Mutating a nanobody against a Mycolicibacterium PE-PPE protein

The target was a PE-PPE domain-containing protein from Mycolicibacterium.

Target sequence: MVSTVLTLGGLNYGIADRVGKAMSGYASKADRVIVKYPQSASPKSIPAGVEALDLALRSALSNASGPIDVVAHSQGAEVVSEWLEQHARRPDAAPADRLRFILLGNPRRRFGGTGTRGLDGKPLRRTPDDTQYTVLDIARAYDGWCNGDGWPAEKLTMVKKARLLGGRFIDHLDYSDVNINTAQVRSRVGNTTYLVAP

Starting nanobody, numbered sequentially rather than by an antibody scheme: EVQLVESGGGLVQPGGSLTLSCAASGFIVGIFHIAWYRQAPGKKRELVAGIRNNGKIKYMDSVKGRFTISRDNAKNSVYLQMNSLRAEDTAVYYCARFEYPNFGEAFADHWGQGTLVTVSS

All structures and binding changes described here were predicted by computer, and none was measured experimentally.

The first candidate, Ile28→Asn in CDR1, gave a predicted gain. Isoleucine had rested against target Val185 while its backbone hydrogen-bonded to that of target Asn181. Asparagine kept the backbone bond and traded the packing for a hydrogen bond to the backbone of target Ala183, suggesting that a small polar group suited this loop. Binder Asn53 also gained a hydrogen bond to target Thr193. This candidate became the parent sequence, the basis for further mutations and comparisons.

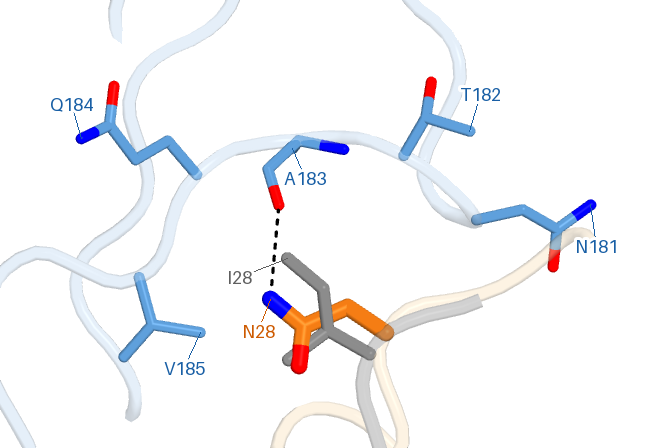
Ile28→Asn near target Asn181, Ala183 and Val185, with the old side chain gray, the new one orange and target residues blue. Throughout, dashed lines are the polar contacts of just the one model drawn; some don't hold up in repeat predictions, and the text doesn't count them.

Arg97→Tyr in CDR3 caused a large predicted loss. Arginine had hydrogen-bonded to target Asn181, a link that the stiffer tyrosine may have been unable to reproduce. The mutant could not be placed reliably on the target, and Arg97 stayed.

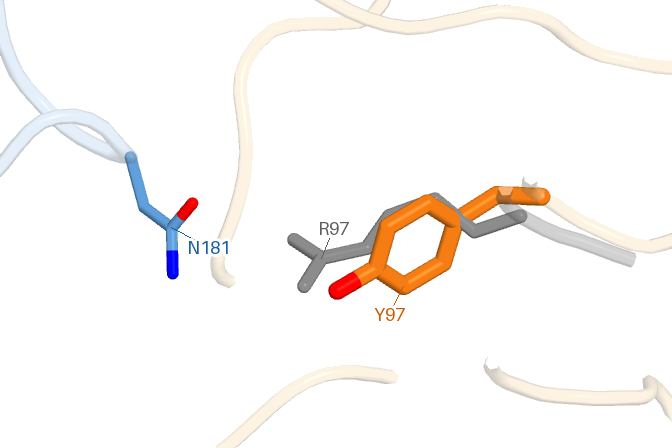
Arg97→Tyr beside target Asn181.

With Asn54→Leu in CDR2, the predicted loss was also large. Asparagine had formed a hydrogen bond with target Asn191, which leucine's similarly sized but nonpolar side chain cannot do. That was a plausible cause, although no dependable complex emerged to confirm it. The mutation was dropped.

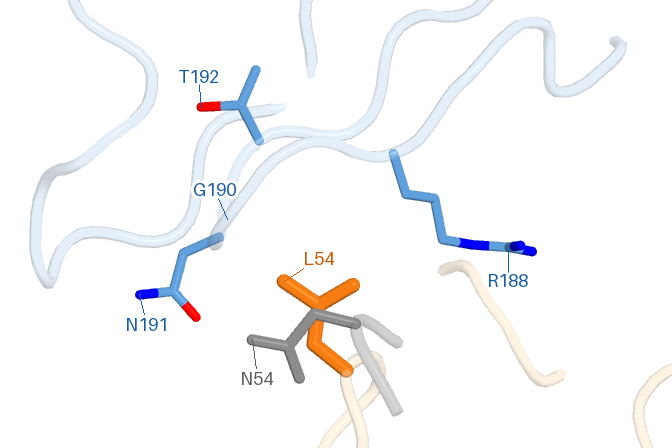
Asn54→Leu with target Arg188, Gly190 and Asn191.

Phe32→Thr/Glu99→Tyr, spanning CDR1 and CDR3, produced a large predicted loss. In the parent sequence, Phe32 lay against target Ile180 and Asn181, and Glu99 formed a salt bridge with target Arg100. The new contacts were uncertain, and neither mutation could be blamed alone. Both were discarded.

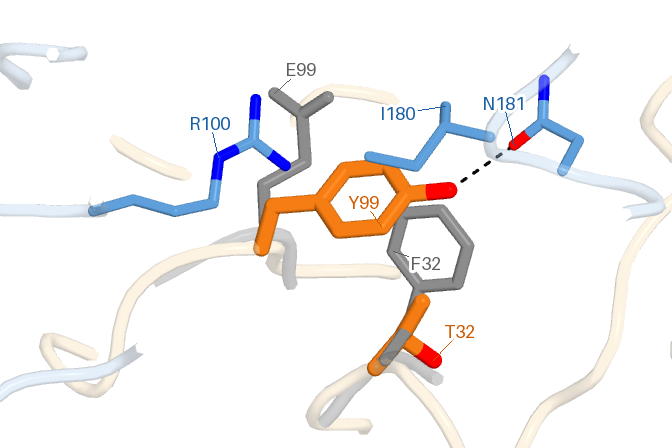
Phe32→Thr/Glu99→Tyr with target Arg100, Ile180 and Asn181.

Asn28→Tyr led to a large predicted loss. Asparagine had bonded to the target backbone at Asn181 and Ala183, whereas tyrosine left the binding geometry unresolved. Since both isoleucine and asparagine had fitted here, the aromatic ring was probably too bulky. The parent sequence kept Asn28.

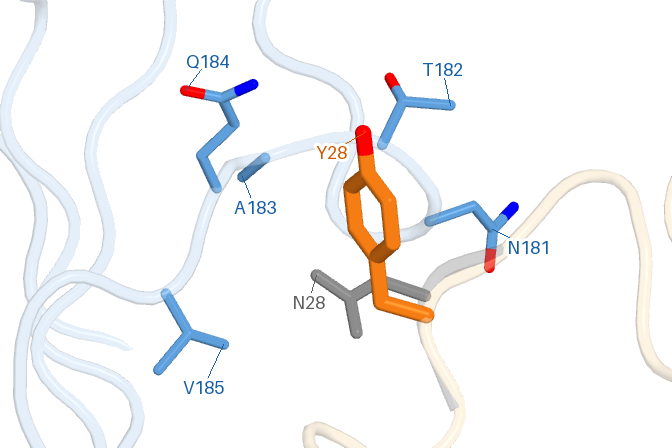
Asn28→Tyr along target residues Asn181 to Val185.

Phe107→Asn in CDR3 brought a predicted loss and was set aside. The phenyl ring had packed against target Pro67, while asparagine only grazed target Met1. Elsewhere, binder Tyr100 lost contact with target Leu99, and binder Glu99 came near the like-charged target Asp69. A small amide was probably a poor substitute for a broad nonpolar face against proline.

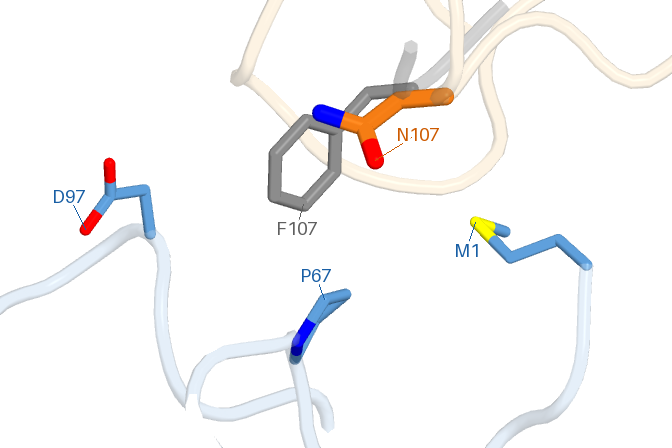
Phe107→Asn near target Met1, Pro67 and Asp97.

For Tyr100→Asn in CDR3, the result was a large predicted loss. Tyrosine had nestled among target Pro67, Asp69, Leu99 and Arg100 and hydrogen-bonded to Asp69. Asparagine can also form hydrogen bonds but was probably too small to fill this site. The candidate had no trustworthy bound arrangement and was not kept.

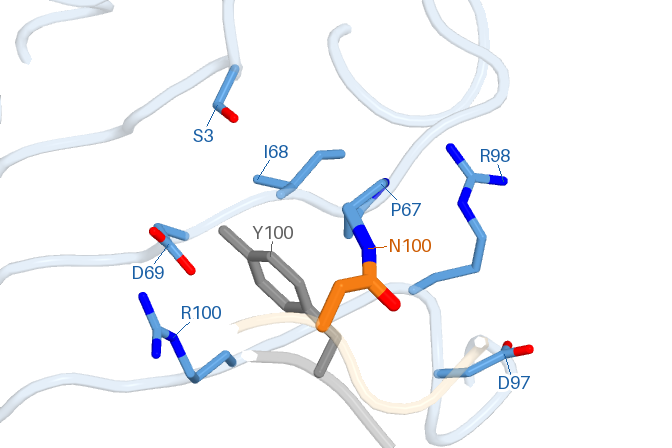
Tyr100→Asn among target Pro67, Asp69 and Arg100.

Tyr100→His yielded a predicted gain and entered the parent sequence. Histidine preserved the hydrogen bond to target Asp69 and the packing against Pro67, Leu99 and Arg100. It also touched target Ile68 and Arg98 and hydrogen-bonded to the Ile68 backbone. Binder Phe107 extended its contacts to target Gly66 and Arg98, although binder Asn53 lost its bond to target Thr193 and binder Glu99 approached target Asp69. Together, the variants suggested that this site favored a flat ring, with histidine's nitrogens well placed for its polar partners.

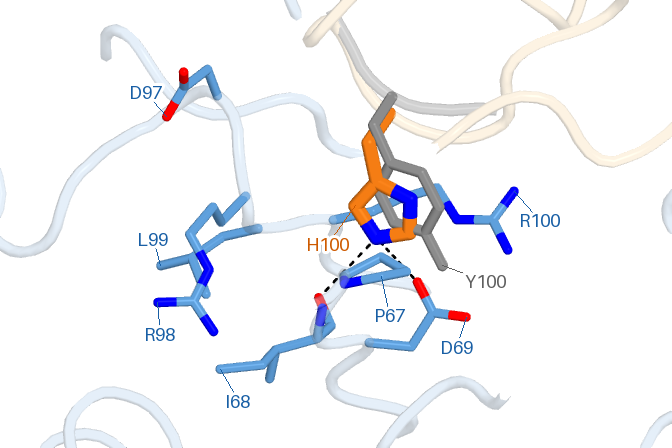
Tyr100→His among target Pro67, Ile68, Asp69, Leu99 and Arg100.

Gly30→Glu/Arg52→Tyr, in CDR1 and CDR2, registered a predicted gain, and both mutations were carried forward. Glycine had offered only a backbone hydrogen bond to target Arg188. Glutamate retained it, added a salt bridge to the same arginine and leaned on target Val185. Binder position 52 made no consistent target contact before or after. The new charge pair was the more obvious explanation, but neither mutation was tested separately.

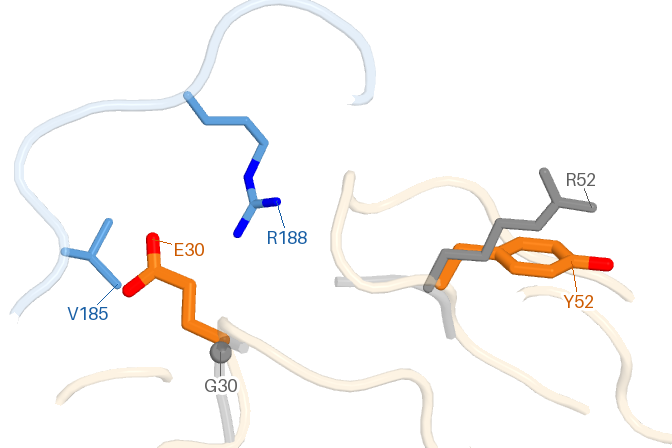
Gly30→Glu/Arg52→Tyr with target Val185 and Arg188.

Pro101→Ser in CDR3 left predicted binding essentially unchanged. Proline had sat against target Asp97, while serine only brushed target Ala96, Asp97 and Thr134. Binder Ala106 picked up target Met1, as binder Ile31 and His100 lost contact with target Val185 and Arg98, respectively. The proline ring seemed dispensable, but with nothing gained it remained.

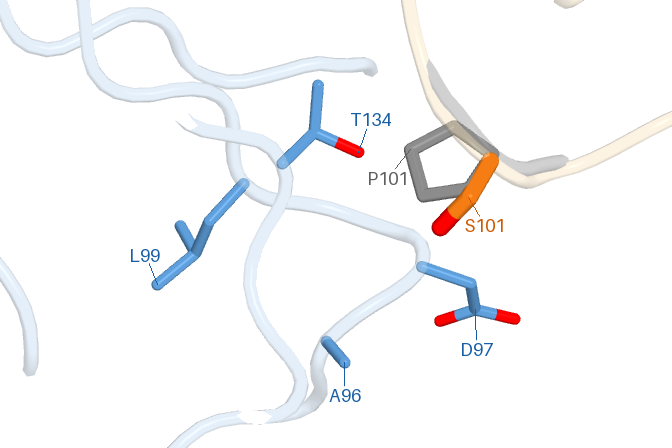
Pro101→Ser near target Ala96, Asp97 and Thr134.

Asn28→Phe/Asn54→Phe incurred a large predicted loss and was rejected. Binder Asn28 had been joined to target Asn181 through a backbone hydrogen bond, and binder Asn54 had bonded to target Asn191. The mutant's position on the target was too uncertain to interpret. The two effects could not be separated, though the result echoed the earlier single mutations at both positions.

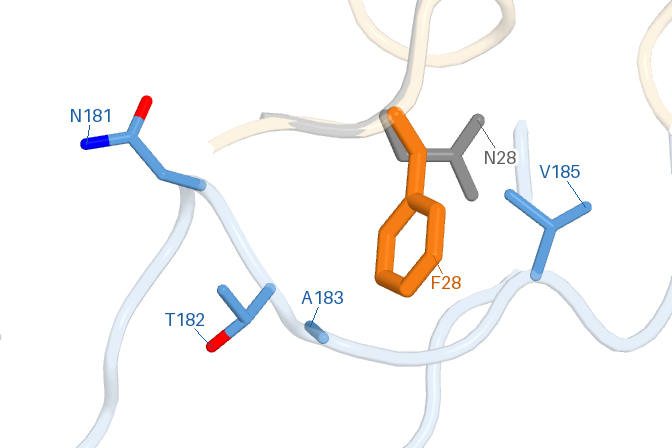
Asn28→Phe beside target Asn181, Ala183 and Val185.

Glu99→Pro in CDR3 delivered a predicted gain and joined the parent sequence. Glutamate had formed a salt bridge with target Arg100 but also lay near the negative target Asp69. Proline made only glancing contact with that arginine, and binder Pro101 gained packing against target Thr134. Relief of charge repulsion, perhaps with a stiffer loop, may have outweighed the missing salt bridge. Losing that bridge was therefore unlikely to be the whole explanation for Phe32→Thr/Glu99→Tyr.

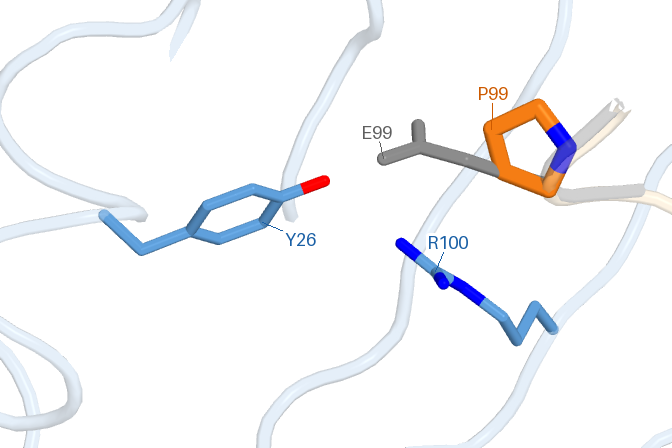
Glu99→Pro with target Tyr26 and Arg100.

Ile31→Val in CDR1 made no appreciable predicted difference. Isoleucine had covered the hydrophobic target residues Leu136, Val185 and Leu195, of which the shorter valine reached only Leu136. Binder Asn28 switched its hydrogen bonding from target Asn181 to Ala183, and binder Pro101 left target Thr134. New packing of binder Phe32 against target Ile180 and a hydrogen bond from binder His33 to target Thr134 may have compensated. Ile31 was retained.

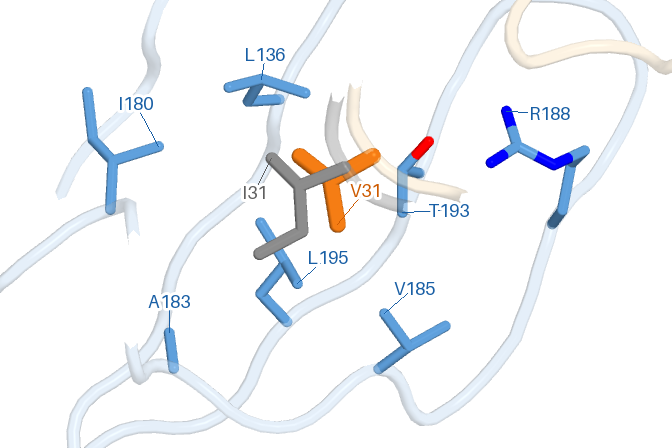
Ile31→Val facing target Leu136, Val185 and Leu195.

Asn53→Val/Phe107→Met, in CDR2 and CDR3, ended in a predicted loss. Valine kept the backbone hydrogen bond to target Arg188 but lacked asparagine's packing against it. Methionine held on to target Pro67 without reaching Gly66 or Arg98, as the ring had. Among other shifts, binder Glu30 lost its backbone bond to target Arg188, and binder Ile31 exchanged target Leu136 for Ile180. Thinner packing at either mutated site could have contributed, and neither mutation was kept.

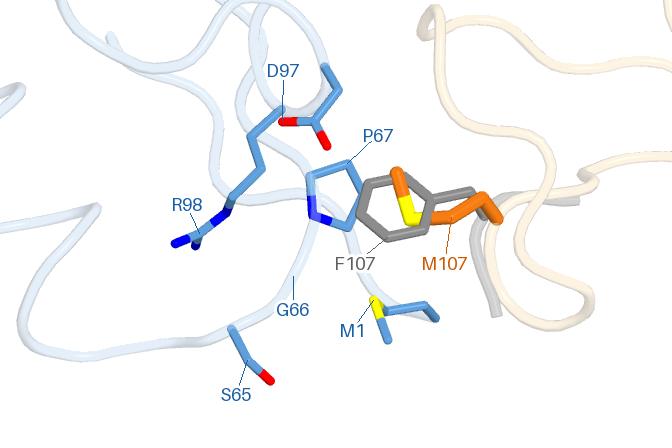
Phe107→Met near target Gly66, Pro67 and Arg98.

Asn102→Ser in CDR3 was predicted to be roughly neutral. Asparagine had both touched and hydrogen-bonded to target Asp97. Serine kept only the packing, which suggested that the bond contributed little. The parent sequence stayed as it was.

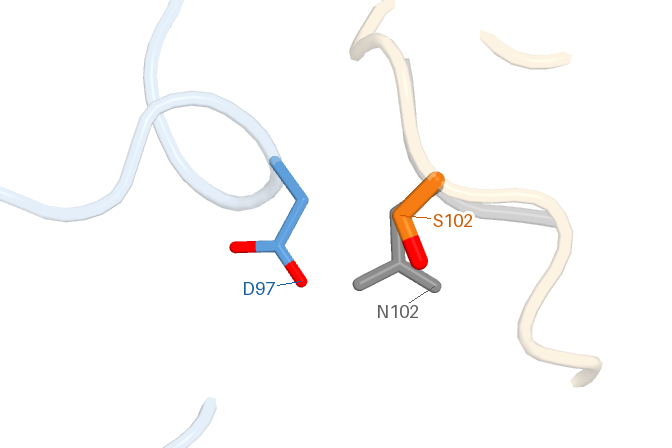
Asn102→Ser beside target Asp97.

The best design overall carried Ile28→Asn/Gly30→Glu/Arg52→Tyr/Glu99→Pro/Tyr100→His. It showed a large predicted gain over the starting nanobody, and its interface was modelled with confidence.

Final sequence: EVQLVESGGGLVQPGGSLTLSCAASGFNVEIFHIAWYRQAPGKKRELVAGIYNNGKIKYMDSVKGRFTISRDNAKNSVYLQMNSLRAEDTAVYYCARFPHPNFGEAFADHWGQGTLVTVSS

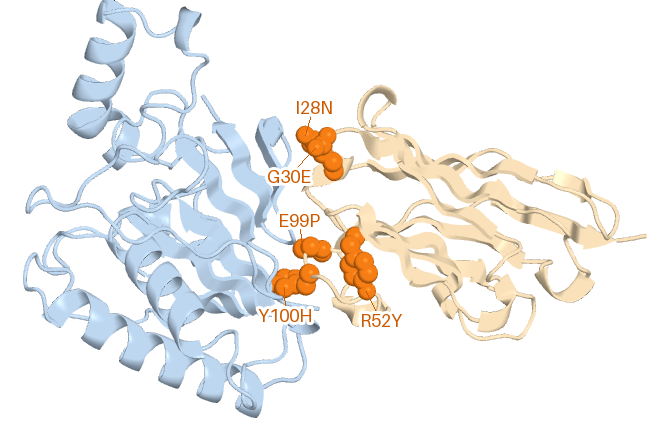
The whole final complex, with the target pale blue, the binder pale orange and side chains that differ from the start as orange spheres.

Against this target, the predictions favored two rings in CDR3: histidine at binder position 100, hydrogen-bonding to target Ile68 and Asp69, and phenylalanine at 107, covering the surface around target Pro67. At binder position 99, close to target Asp69, proline was preferred to glutamate. Along the target stretch from Asn181 to Asn191, they favored polar binder residues: a compact Asn28, and Arg97 and Asn54 as hydrogen-bond partners. Binder Glu30 complemented target Arg188, though its predicted benefit was seen only together with Tyr52.

Binder position 31 accepted either isoleucine or valine against the hydrophobic patch, and positions 101 and 102 each tolerated serine. The predictions argued against a bulky aromatic at 28, a nonpolar residue at 54, tyrosine at 97, and replacing either ring at 100 or 107 with a small amide.